Scientist: Which surface of the bacterial flagellar secretion chaperone FliS does this minibinder cover?

The target sequence is MNAYTKNARAAYVKKDLENLSREEIVVKLYEALRIRLQAAIEEINDGNIARKAEHLSRGLAIVLELQASLDMEQGGEIAVNLNSLYNYLVSDLVTANLKNDTQKIVEALKVVEPLLEAWTEIARGKKSEARPEGENVEYVASSSQPDLTAINY

The starting binder is MSEEVVKELIKIFESQLKEMEEKAKNNKNGNWAVPLFKALFPIFKIGDDEVRKIVIKIMKQLYKLLVQ

Predicted structure:
């Protein structure tokens, strides 16, 4: 009985260390999205239309993944209206990609950046409950390694 | 939407935020609803009418969640 109790406790600690919260995943998606949109503006300004298209395609995939991650059953009308906001972002970025319109990308960033700040604040509140370790979230490097190429969703 | 209507709505949302922050002291949904409501302010101020309509709906629902 005592050995069984000790094993159950070890399992809980190990499980906690291996799990990433849903909120942390959302923050990483928003960070990657911002990077892609900023890069697309730079590529348009430099005349690199093929590279811009790659960045916007990746950004669109991230928005679609954020959209797919909404909990429509438990989120209620808030989730429905967030879904509508994501539809706006998709439409805006599709237009930007077709017309090489940096102003449309800037408009998208004006939506993305406040939401990233909000989700970062939400995720920090959850981490301080469990473990107040520092978070080195700069692992989403500027050279943009997209683990998010799981893509479409 | 006219600029005057936008300014009036901003004043309403500012008042709603103060109520939400007070209610958040005793409601754990405030930990996510208040930051999200705050983020919607700059989006509302700069967005076109399509964005503003969506944002108004979200802000009303977040307010209702904490205050009502």
């Amino acid at each position: 009985m005592n050995a069984y109790t000790k094993n159950a406790r070890a399992a809980y600690v190990k499980k906690d260390l291996e799990n990433l919260s849903r909120e942390e995943i959302v923050v990483k998606l928003y960070e990657a999205l911002r990077i892609r949109l900023q890069a697309a503006i730079e590529e348009i300004n430099d005349g690199n239309i093929a590279r811009k298209a790659e960045h916007l395609s990746r950004g669109l995939a991230i928005v679609l993944e954020l959209q797919a991650s909404l909990d429509m059953e438990q989120g209620g009308e808030i989730a429905v209206n967030l879904n509508s906001l994501y539809n706006y972002l998709v439409s805006d970025l599709v237009t930007a990609n077709l017309k090489n319109d940096t102003q449309k990308i800037v408009e998208a960033l004006k939506v993305v950046e406040p939401l990233l700040e909000a989700w970062t604040e939400i995720a920090r509140g959850k981490k301080s409950e469990a473990r107040p370790e520092g978070e080195n979230v700069e692992y989403v490097a500027s050279s943009s390694q997209p683990d998010l190429t799981a893509i479409n969703y | 939407m006219s600029e005057e209507v936008v300014k009036e709505l901003i004043k309403i949302f500012e008042s709603q935020l103060k109520e939400m922050e007070e209610k958040a002291k005793n409601n754990k949904n405030g930990n996510w609803a208040v930051p999200l409501f705050k983020a919607l302010f700059p989006i509302f101020k700069i967005g076109d009418d399509e964005v503003r309509k969506i944002v108004i709906k979200i802000m009303k629902q977040l307010y209702k969640l904490l205050v009502q």

Colleague: A helical face. The binder's second helix lies along the target from Lys110 to Ile122, and its third runs from Glu77 to Tyr88. Every structure and outcome here is computed, with no binder made or assayed.

Scientist: Each trial is compared with the working design, the best so far. The residues replaced are the binder's, and those they touch are the target's. What about asparagine in place of Ile43, which rests against Val111, Pro114 and Leu115?

Colleague: The variant is a far poorer predicted binder, with no reliable placement on the target. A polar amide probably suits that hydrophobic patch badly.

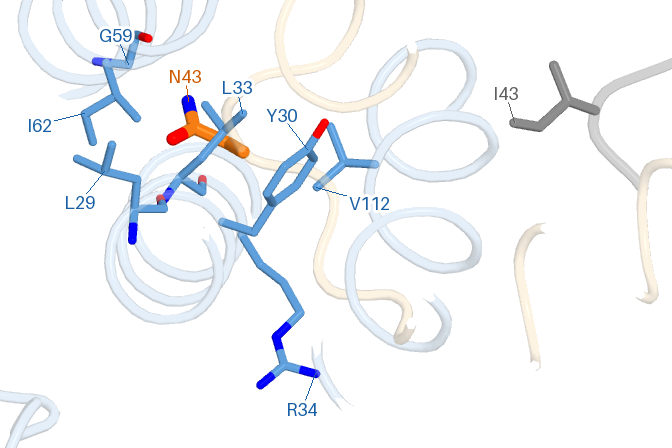
Asparagine in place of Ile43, overlaid on the earlier pose, with target Leu29, Tyr30 and Leu33; old side chains are gray, new ones orange and target residues blue. Dashes in these pictures mark polar contacts in a single prediction; the text follows the consensus of the predictions, so the two can differ.

Scientist: And proline in place of Lys57, which lies against Asn81 from the third helix?

Colleague: The modelled interface improves greatly, and this becomes the working design. Proline only grazes Asn81, while binder Ala39 gains contact with Leu115. Proline usually disturbs a helix, so it may adjust how the binder sits, but the contacts don't explain so large a gain.

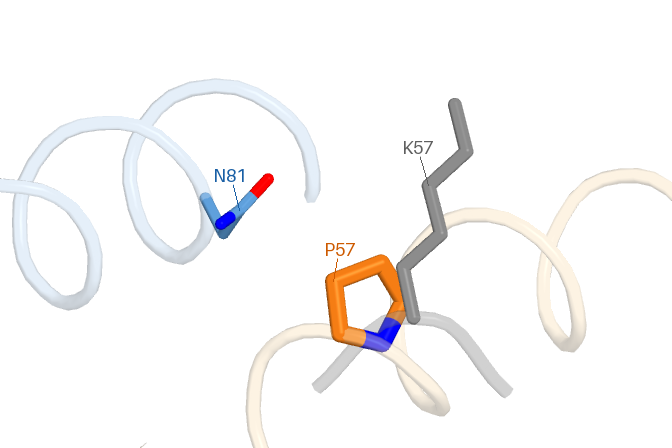
Proline in place of Lys57, beside target Asn81.

Scientist: Next come glutamate in place of Pro35, methionine of Leu36, threonine of Ile43 and valine of Ile58. Pro35 covers Ala118, Glu121 and Ile122, Leu36 grazes Leu115 and Ala118, Ile43 fills its patch, and Ile58 meets Asn81 and Leu82.

Colleague: This is predicted to bind much worse, and its position is uncertain. Threonine may be too polar for the patch, though no substitution can be singled out.

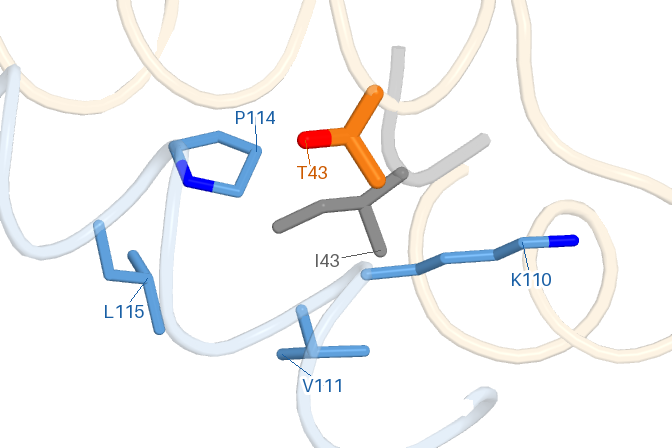
Threonine in place of Ile43, with target Val111, Pro114 and Leu115.

Scientist: Suppose we put lysine in place of Leu9, arginine of Asn31, alanine of Pro35 and leucine of Gln61. Leu9 has no steady contact, and Asn31 brushes Ile122 and Glu129. Gln61 hydrogen-bonds to Glu77 and Asn81 and leans on Ile78.

Colleague: The modelled interface deteriorates sharply. Alanine keeps only Ile122, leucine cannot make the hydrogen bonds, and binder Ile58 loses Leu82. Any of these losses could contribute.

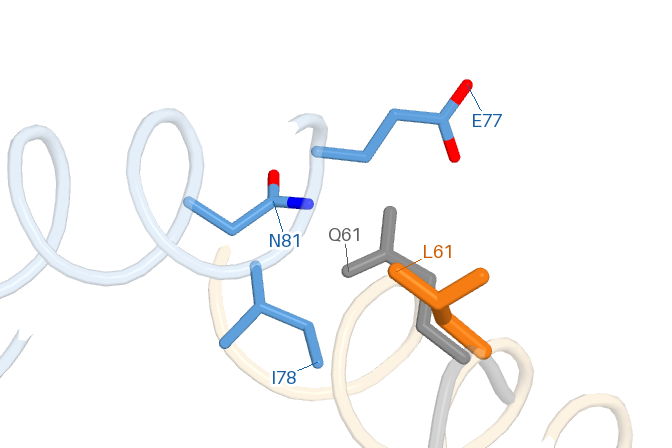
Leucine in place of Gln61, with target Glu77, Ile78 and Asn81.

Scientist: What about just leucine in place of Ile43, on the Val111, Pro114 and Leu115 patch?

Colleague: It is a much poorer predicted binder. Leucine holds only Val111, while binder Pro42 loses Pro114 and Ile46 loses Lys110. The isomers are similarly hydrophobic, so isoleucine's branching near the backbone probably matters.

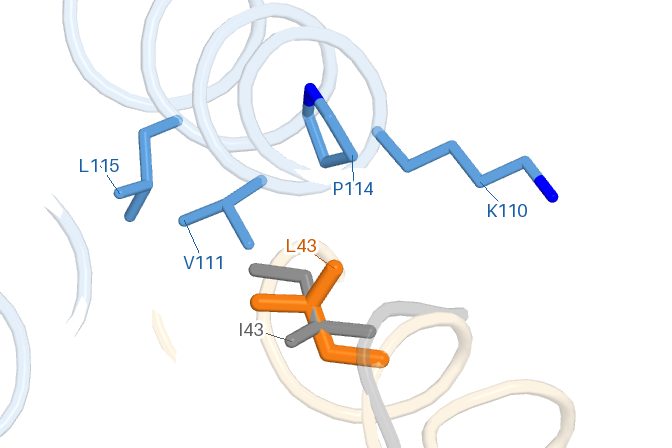
Leucine in place of Ile43, with target Val111, Pro114 and Leu115.

Scientist: And arginine in place of Lys38, which has no steady partner?

Colleague: Predicted binding is about the same, so the working design keeps lysine. Arginine forms a salt bridge with Glu121, but an exposed charge pair may gain little over contact with water.

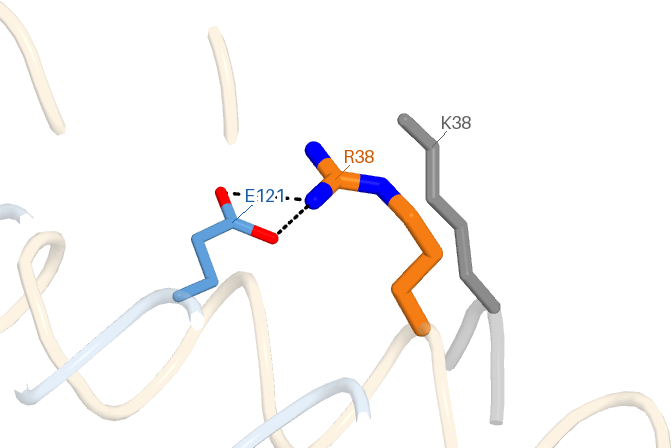
Arginine in place of Lys38, with target Glu121.

Scientist: Take methionine in place of Lys28, Glu50 and Ile54, with histidine in place of Ile58. Lys28 brushes Glu129, Glu50 rests on Tyr88, Ile54 spans Ser84, Leu85 and Tyr88, and Ile58 meets Asn81 and Leu82.

Colleague: The variant is predicted to bind far worse and finds no dependable pose. Replacing both isoleucines may spoil the third helix's fit, but their effects aren't separated from the others.

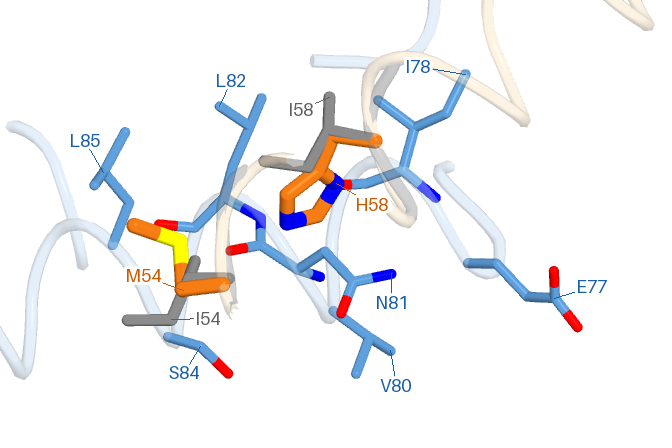
Methionine in place of Ile54 and histidine in place of Ile58, overlaid on the earlier pose, with target Asn81, Leu82, Ser84 and Leu85.

Scientist: How about leucine in place of Pro35, Asp48 and Ile58, plus isoleucine in place of Val51? Pro35 and Ile58 sit as before, Val51 presses on Tyr88, and Asp48 grazes it from the loop.

Colleague: The modelled interface deteriorates. The binder shifts, and Leu58 reaches Ile78, but binder Gln61 loses that contact and position 35 loses Ala118. The added bulk may unsettle the fit.

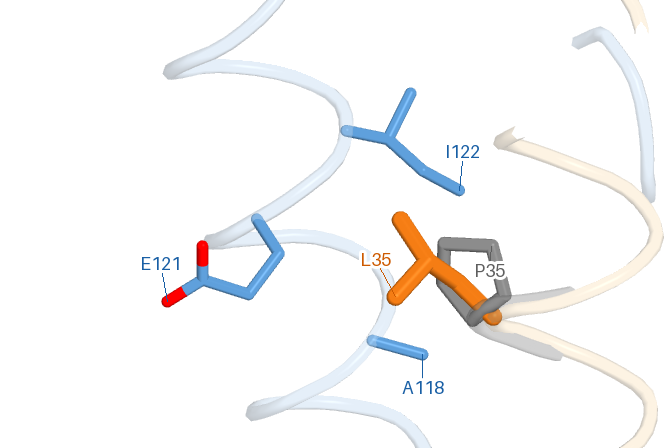
Leucine in place of Pro35, with target Ala118, Glu121 and Ile122.

Scientist: What does alanine in place of Gln61 do alone, given glutamine's contacts with Glu77, Ile78 and Asn81?

Colleague: It makes a far poorer predicted binder. Alanine touches only Glu77, without hydrogen bonding, and binder Ile43 loses Leu115. Glutamine seems to help seat the wider interface.

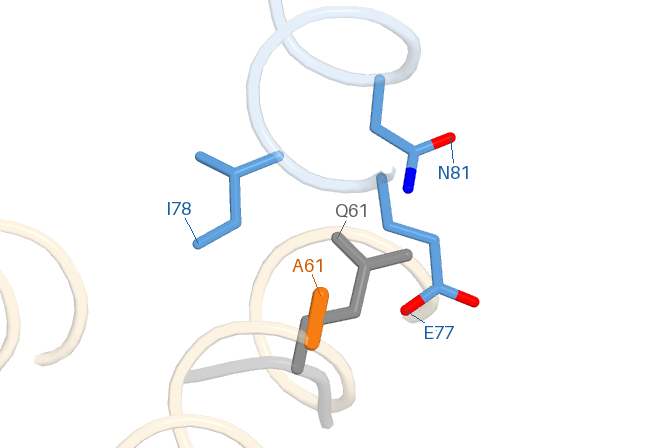
Alanine in place of Gln61, with target Glu77, Ile78 and Asn81.

Scientist: Now isoleucine in place of Leu36, valine of Glu50, histidine of Ile54 and asparagine of Gln61. The originals lie, respectively, near Leu115, on Tyr88, across Ser84 and Leu85, and against Glu77 and Asn81.

Colleague: That combination is predicted to bind much worse. In a shifted pose, Ile36 reaches Trp119 and Ile122, and His54 hydrogen-bonds to Ser84. Asn61 bonds to Asn81 but not Glu77. The new contacts apparently don't compensate for the disturbed fit.

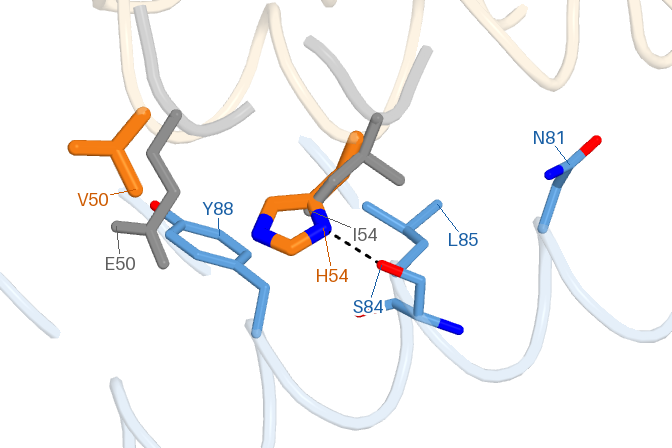
Histidine in place of Ile54 and valine in place of Glu50, with target Ser84, Leu85 and Tyr88.

Scientist: And histidine in place of Gln61, the hydrogen-bond partner of Glu77 and Asn81?

Colleague: The modelled interface deteriorates badly. Histidine keeps the Glu77 bond but loses Asn81, and binder Ile58 comes off Leu82. Its rigid ring probably can't reproduce glutamine's geometry.

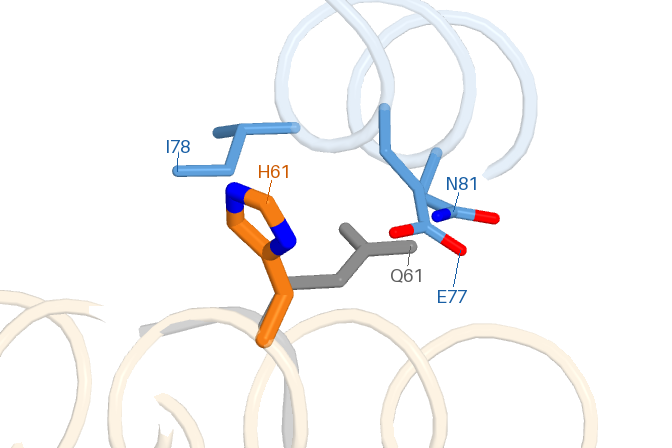
Histidine in place of Gln61, with target Glu77, Ile78 and Asn81.

Scientist: Consider methionine in place of Pro35, phenylalanine of Ile43, aspartate of Ile46 and serine of Ile54. Those residues cover the target around Ile122, Val111, Lys110 and Leu85, respectively.

Colleague: We get a much poorer predicted binder, with no trustworthy pose. Phenylalanine may crowd its patch while aspartate and serine remove hydrophobic surface, though the blame can't be divided.

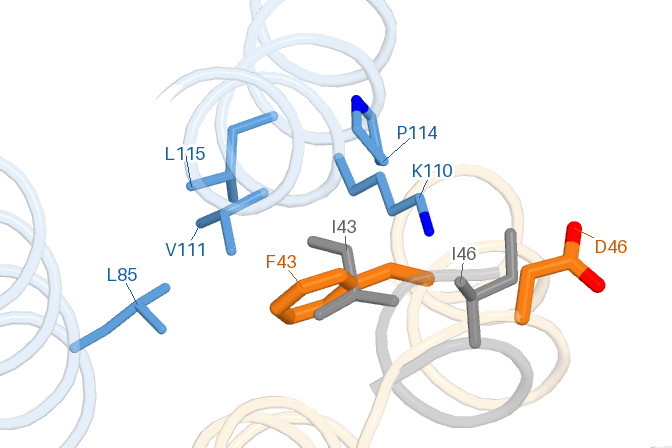
Phenylalanine in place of Ile43 and aspartate in place of Ile46, with target Lys110, Val111, Pro114 and Leu115.

Scientist: What of arginine in place of Asn31, glycine of Asp48, lysine of Glu50 and alanine of Gln61? Asn31 skims Ile122 and Glu129, Asp48 and Glu50 adjoin Tyr88, and Gln61 bonds to Glu77 and Asn81.

Colleague: It is predicted to bind far worse. The pose moves, arginine makes only glancing contacts, and the hydrogen bonds at 61 disappear. That alanine was costly alone, so it could be enough here.

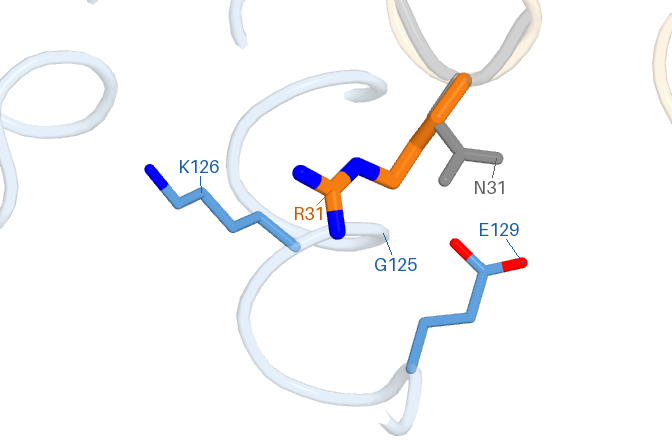
Arginine in place of Asn31, with the old binder overlaid on the new pose, near target Gly125, Lys126 and Glu129.

Scientist: Then arginine in place of Pro35, alanine of Pro42, leucine of Ile46 and alanine of Gln61? The originals sit by Glu121, Pro114, Lys110 and Glu77, in that order.

Colleague: The modelled interface deteriorates greatly. Arg35 forms a salt bridge with Glu121 but leaves Ala118, and Leu46 hardly reaches Lys110. Losing glutamine's hydrogen bonds again seems a likely contributor.

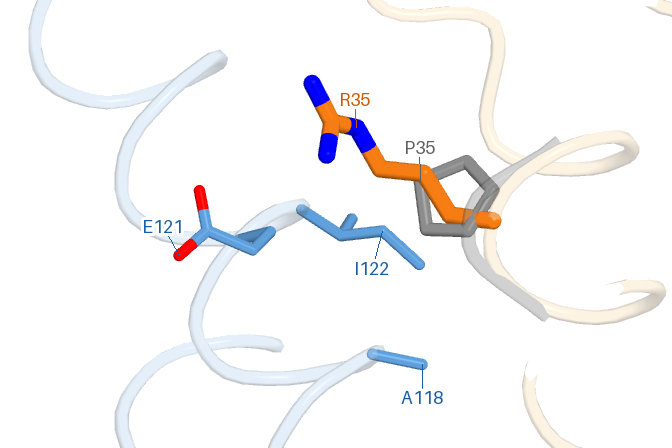
Arginine in place of Pro35, with target Ala118, Glu121 and Ile122.

Scientist: How does glutamine in place of Ile43 fare, where isoleucine meets Val111, Pro114 and Leu115?

Colleague: It is a far poorer predicted binder, without a settled position. Like asparagine, it presumably brings both the wrong polarity and the wrong shape.

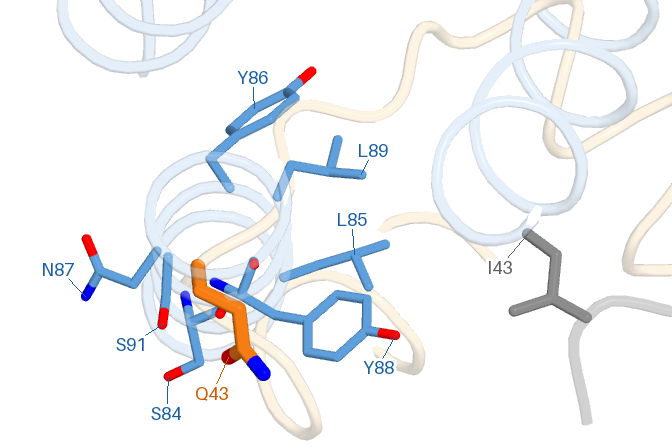
Glutamine in place of Ile43, overlaid on the earlier pose, with target Ser84, Leu85 and Tyr88.

Scientist: Next are leucine in place of Asn31, aspartate of Ala39, alanine of Leu40 and phenylalanine of Ile54. Ala39 nestles against Pro114 and Leu115, and Ile54 spans Ser84, Leu85 and Tyr88. Asn31 brushes Ile122 and Glu129, and Leu40 brushes Leu85 and Leu115.

Colleague: This variant is predicted to bind much worse, and its placement is unreliable. Burying aspartate against hydrophobic residues is one plausible cause, and phenylalanine's bulk is another.

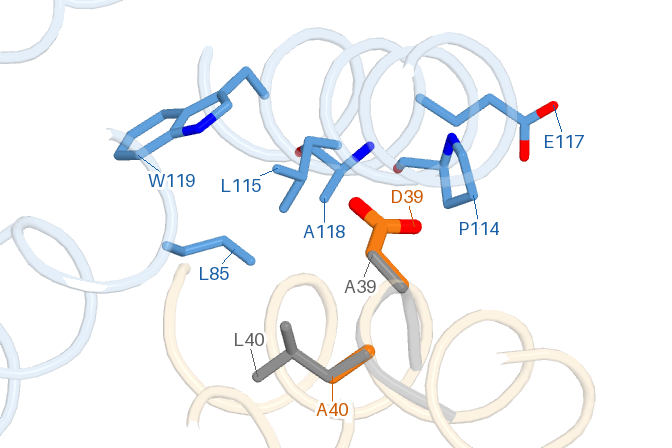
Aspartate in place of Ala39 and alanine in place of Leu40, overlaid on the earlier pose, with target Leu85, Pro114 and Leu115.

Scientist: And arginine in place of Gln61, which bonds to Asn81 and the acidic Glu77?

Colleague: The modelled interface deteriorates steeply. A salt bridge forms with Glu77, but the Asn81 bond goes, and binder Ile43 and Ile58 lose Leu115 and Leu82. Fit seems to matter more here than opposite charge.

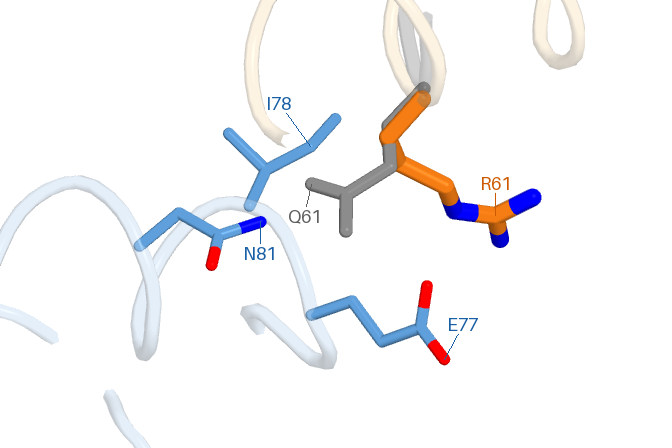
Arginine in place of Gln61, with target Glu77, Ile78 and Asn81.

Scientist: What about tyrosine in place of Leu62, which now only grazes Ile78?

Colleague: The result is a much poorer predicted binder. Tyrosine presses on Ile78 and binder Leu36 gains Ile122, but the pose shifts. The large ring may push the binder out of its seat.

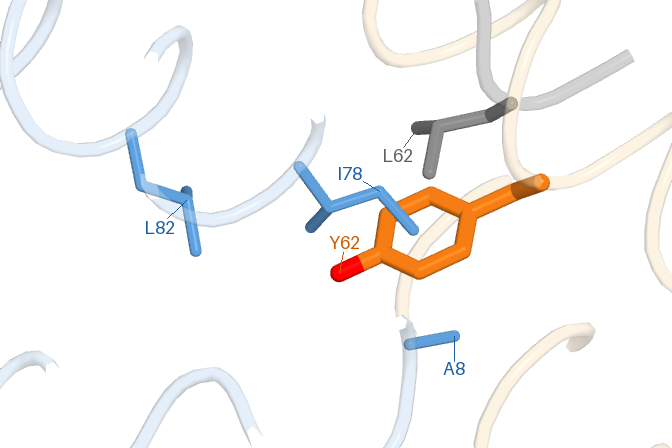
Tyrosine in place of Leu62, with target Ala8, Ile78 and Leu82.

Scientist: Take glutamate in place of Trp32, lysine of Pro42, leucine of Ile58 and valine of Leu62. Trp32 lies on Ile122, Pro42 on Pro114, Ile58 on Asn81 and Leu82, and Leu62 just reaches Ile78.

Colleague: This is predicted to bind better and becomes the working design. Glu32 keeps Ile122 and forms a salt bridge with Lys126, despite sitting near the like-charged Glu23. Lys42 keeps Pro114, and Val62 still grazes Ile78. Binder Leu58 and Leu65 both gain Ile78, and Asp48 hydrogen-bonds to Tyr88. The charge pairing and fuller packing may both help, but no substitution is isolated.

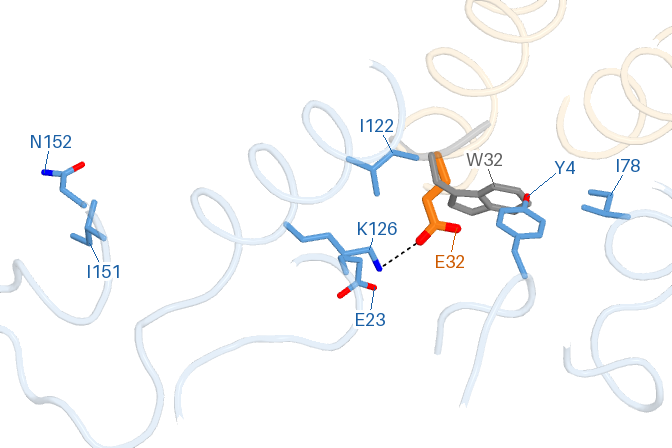
Glutamate in place of Trp32, with target Glu23, Ile122 and Lys126.

Scientist: Which design is best overall?

Colleague: That one, which combines those four substitutions with Pro57. It is a far better predicted binder than the starting design, and its interface is modelled with confidence.

Its sequence is MSEEVVKELIKIFESQLKEMEEKAKNNKNGNEAVPLFKALFKIFKIGDDEVRKIVIPLMKQVYKLLVQ

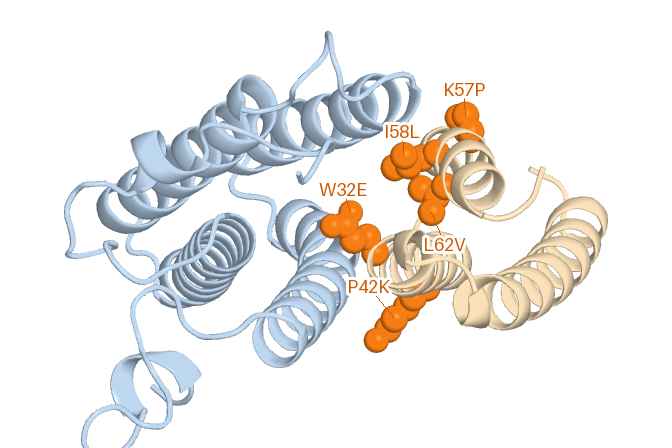
The final complex, with the target pale blue, the binder pale orange and side chains that differ from the start as orange spheres.

Scientist: So what does this target want from a binder?

Colleague: The predictions favor isoleucine at binder position 43, against target Val111, Pro114 and Leu115, and glutamine at 61, hydrogen-bonding to Glu77 beside Ile78. Every replacement tried alone at either position was costly. They also favor proline at 57, for reasons that remain unclear.

With less certainty, since these changed only in groups, they favor compact Pro35 and Ala39 on the second helix, aliphatic side chains at 46, 54 and 58, and a glutamate at 32 facing target Lys126. They argue against polar residues on the hydrophobic patch, a large ring at 62, and giving up a close fit to gain a salt bridge.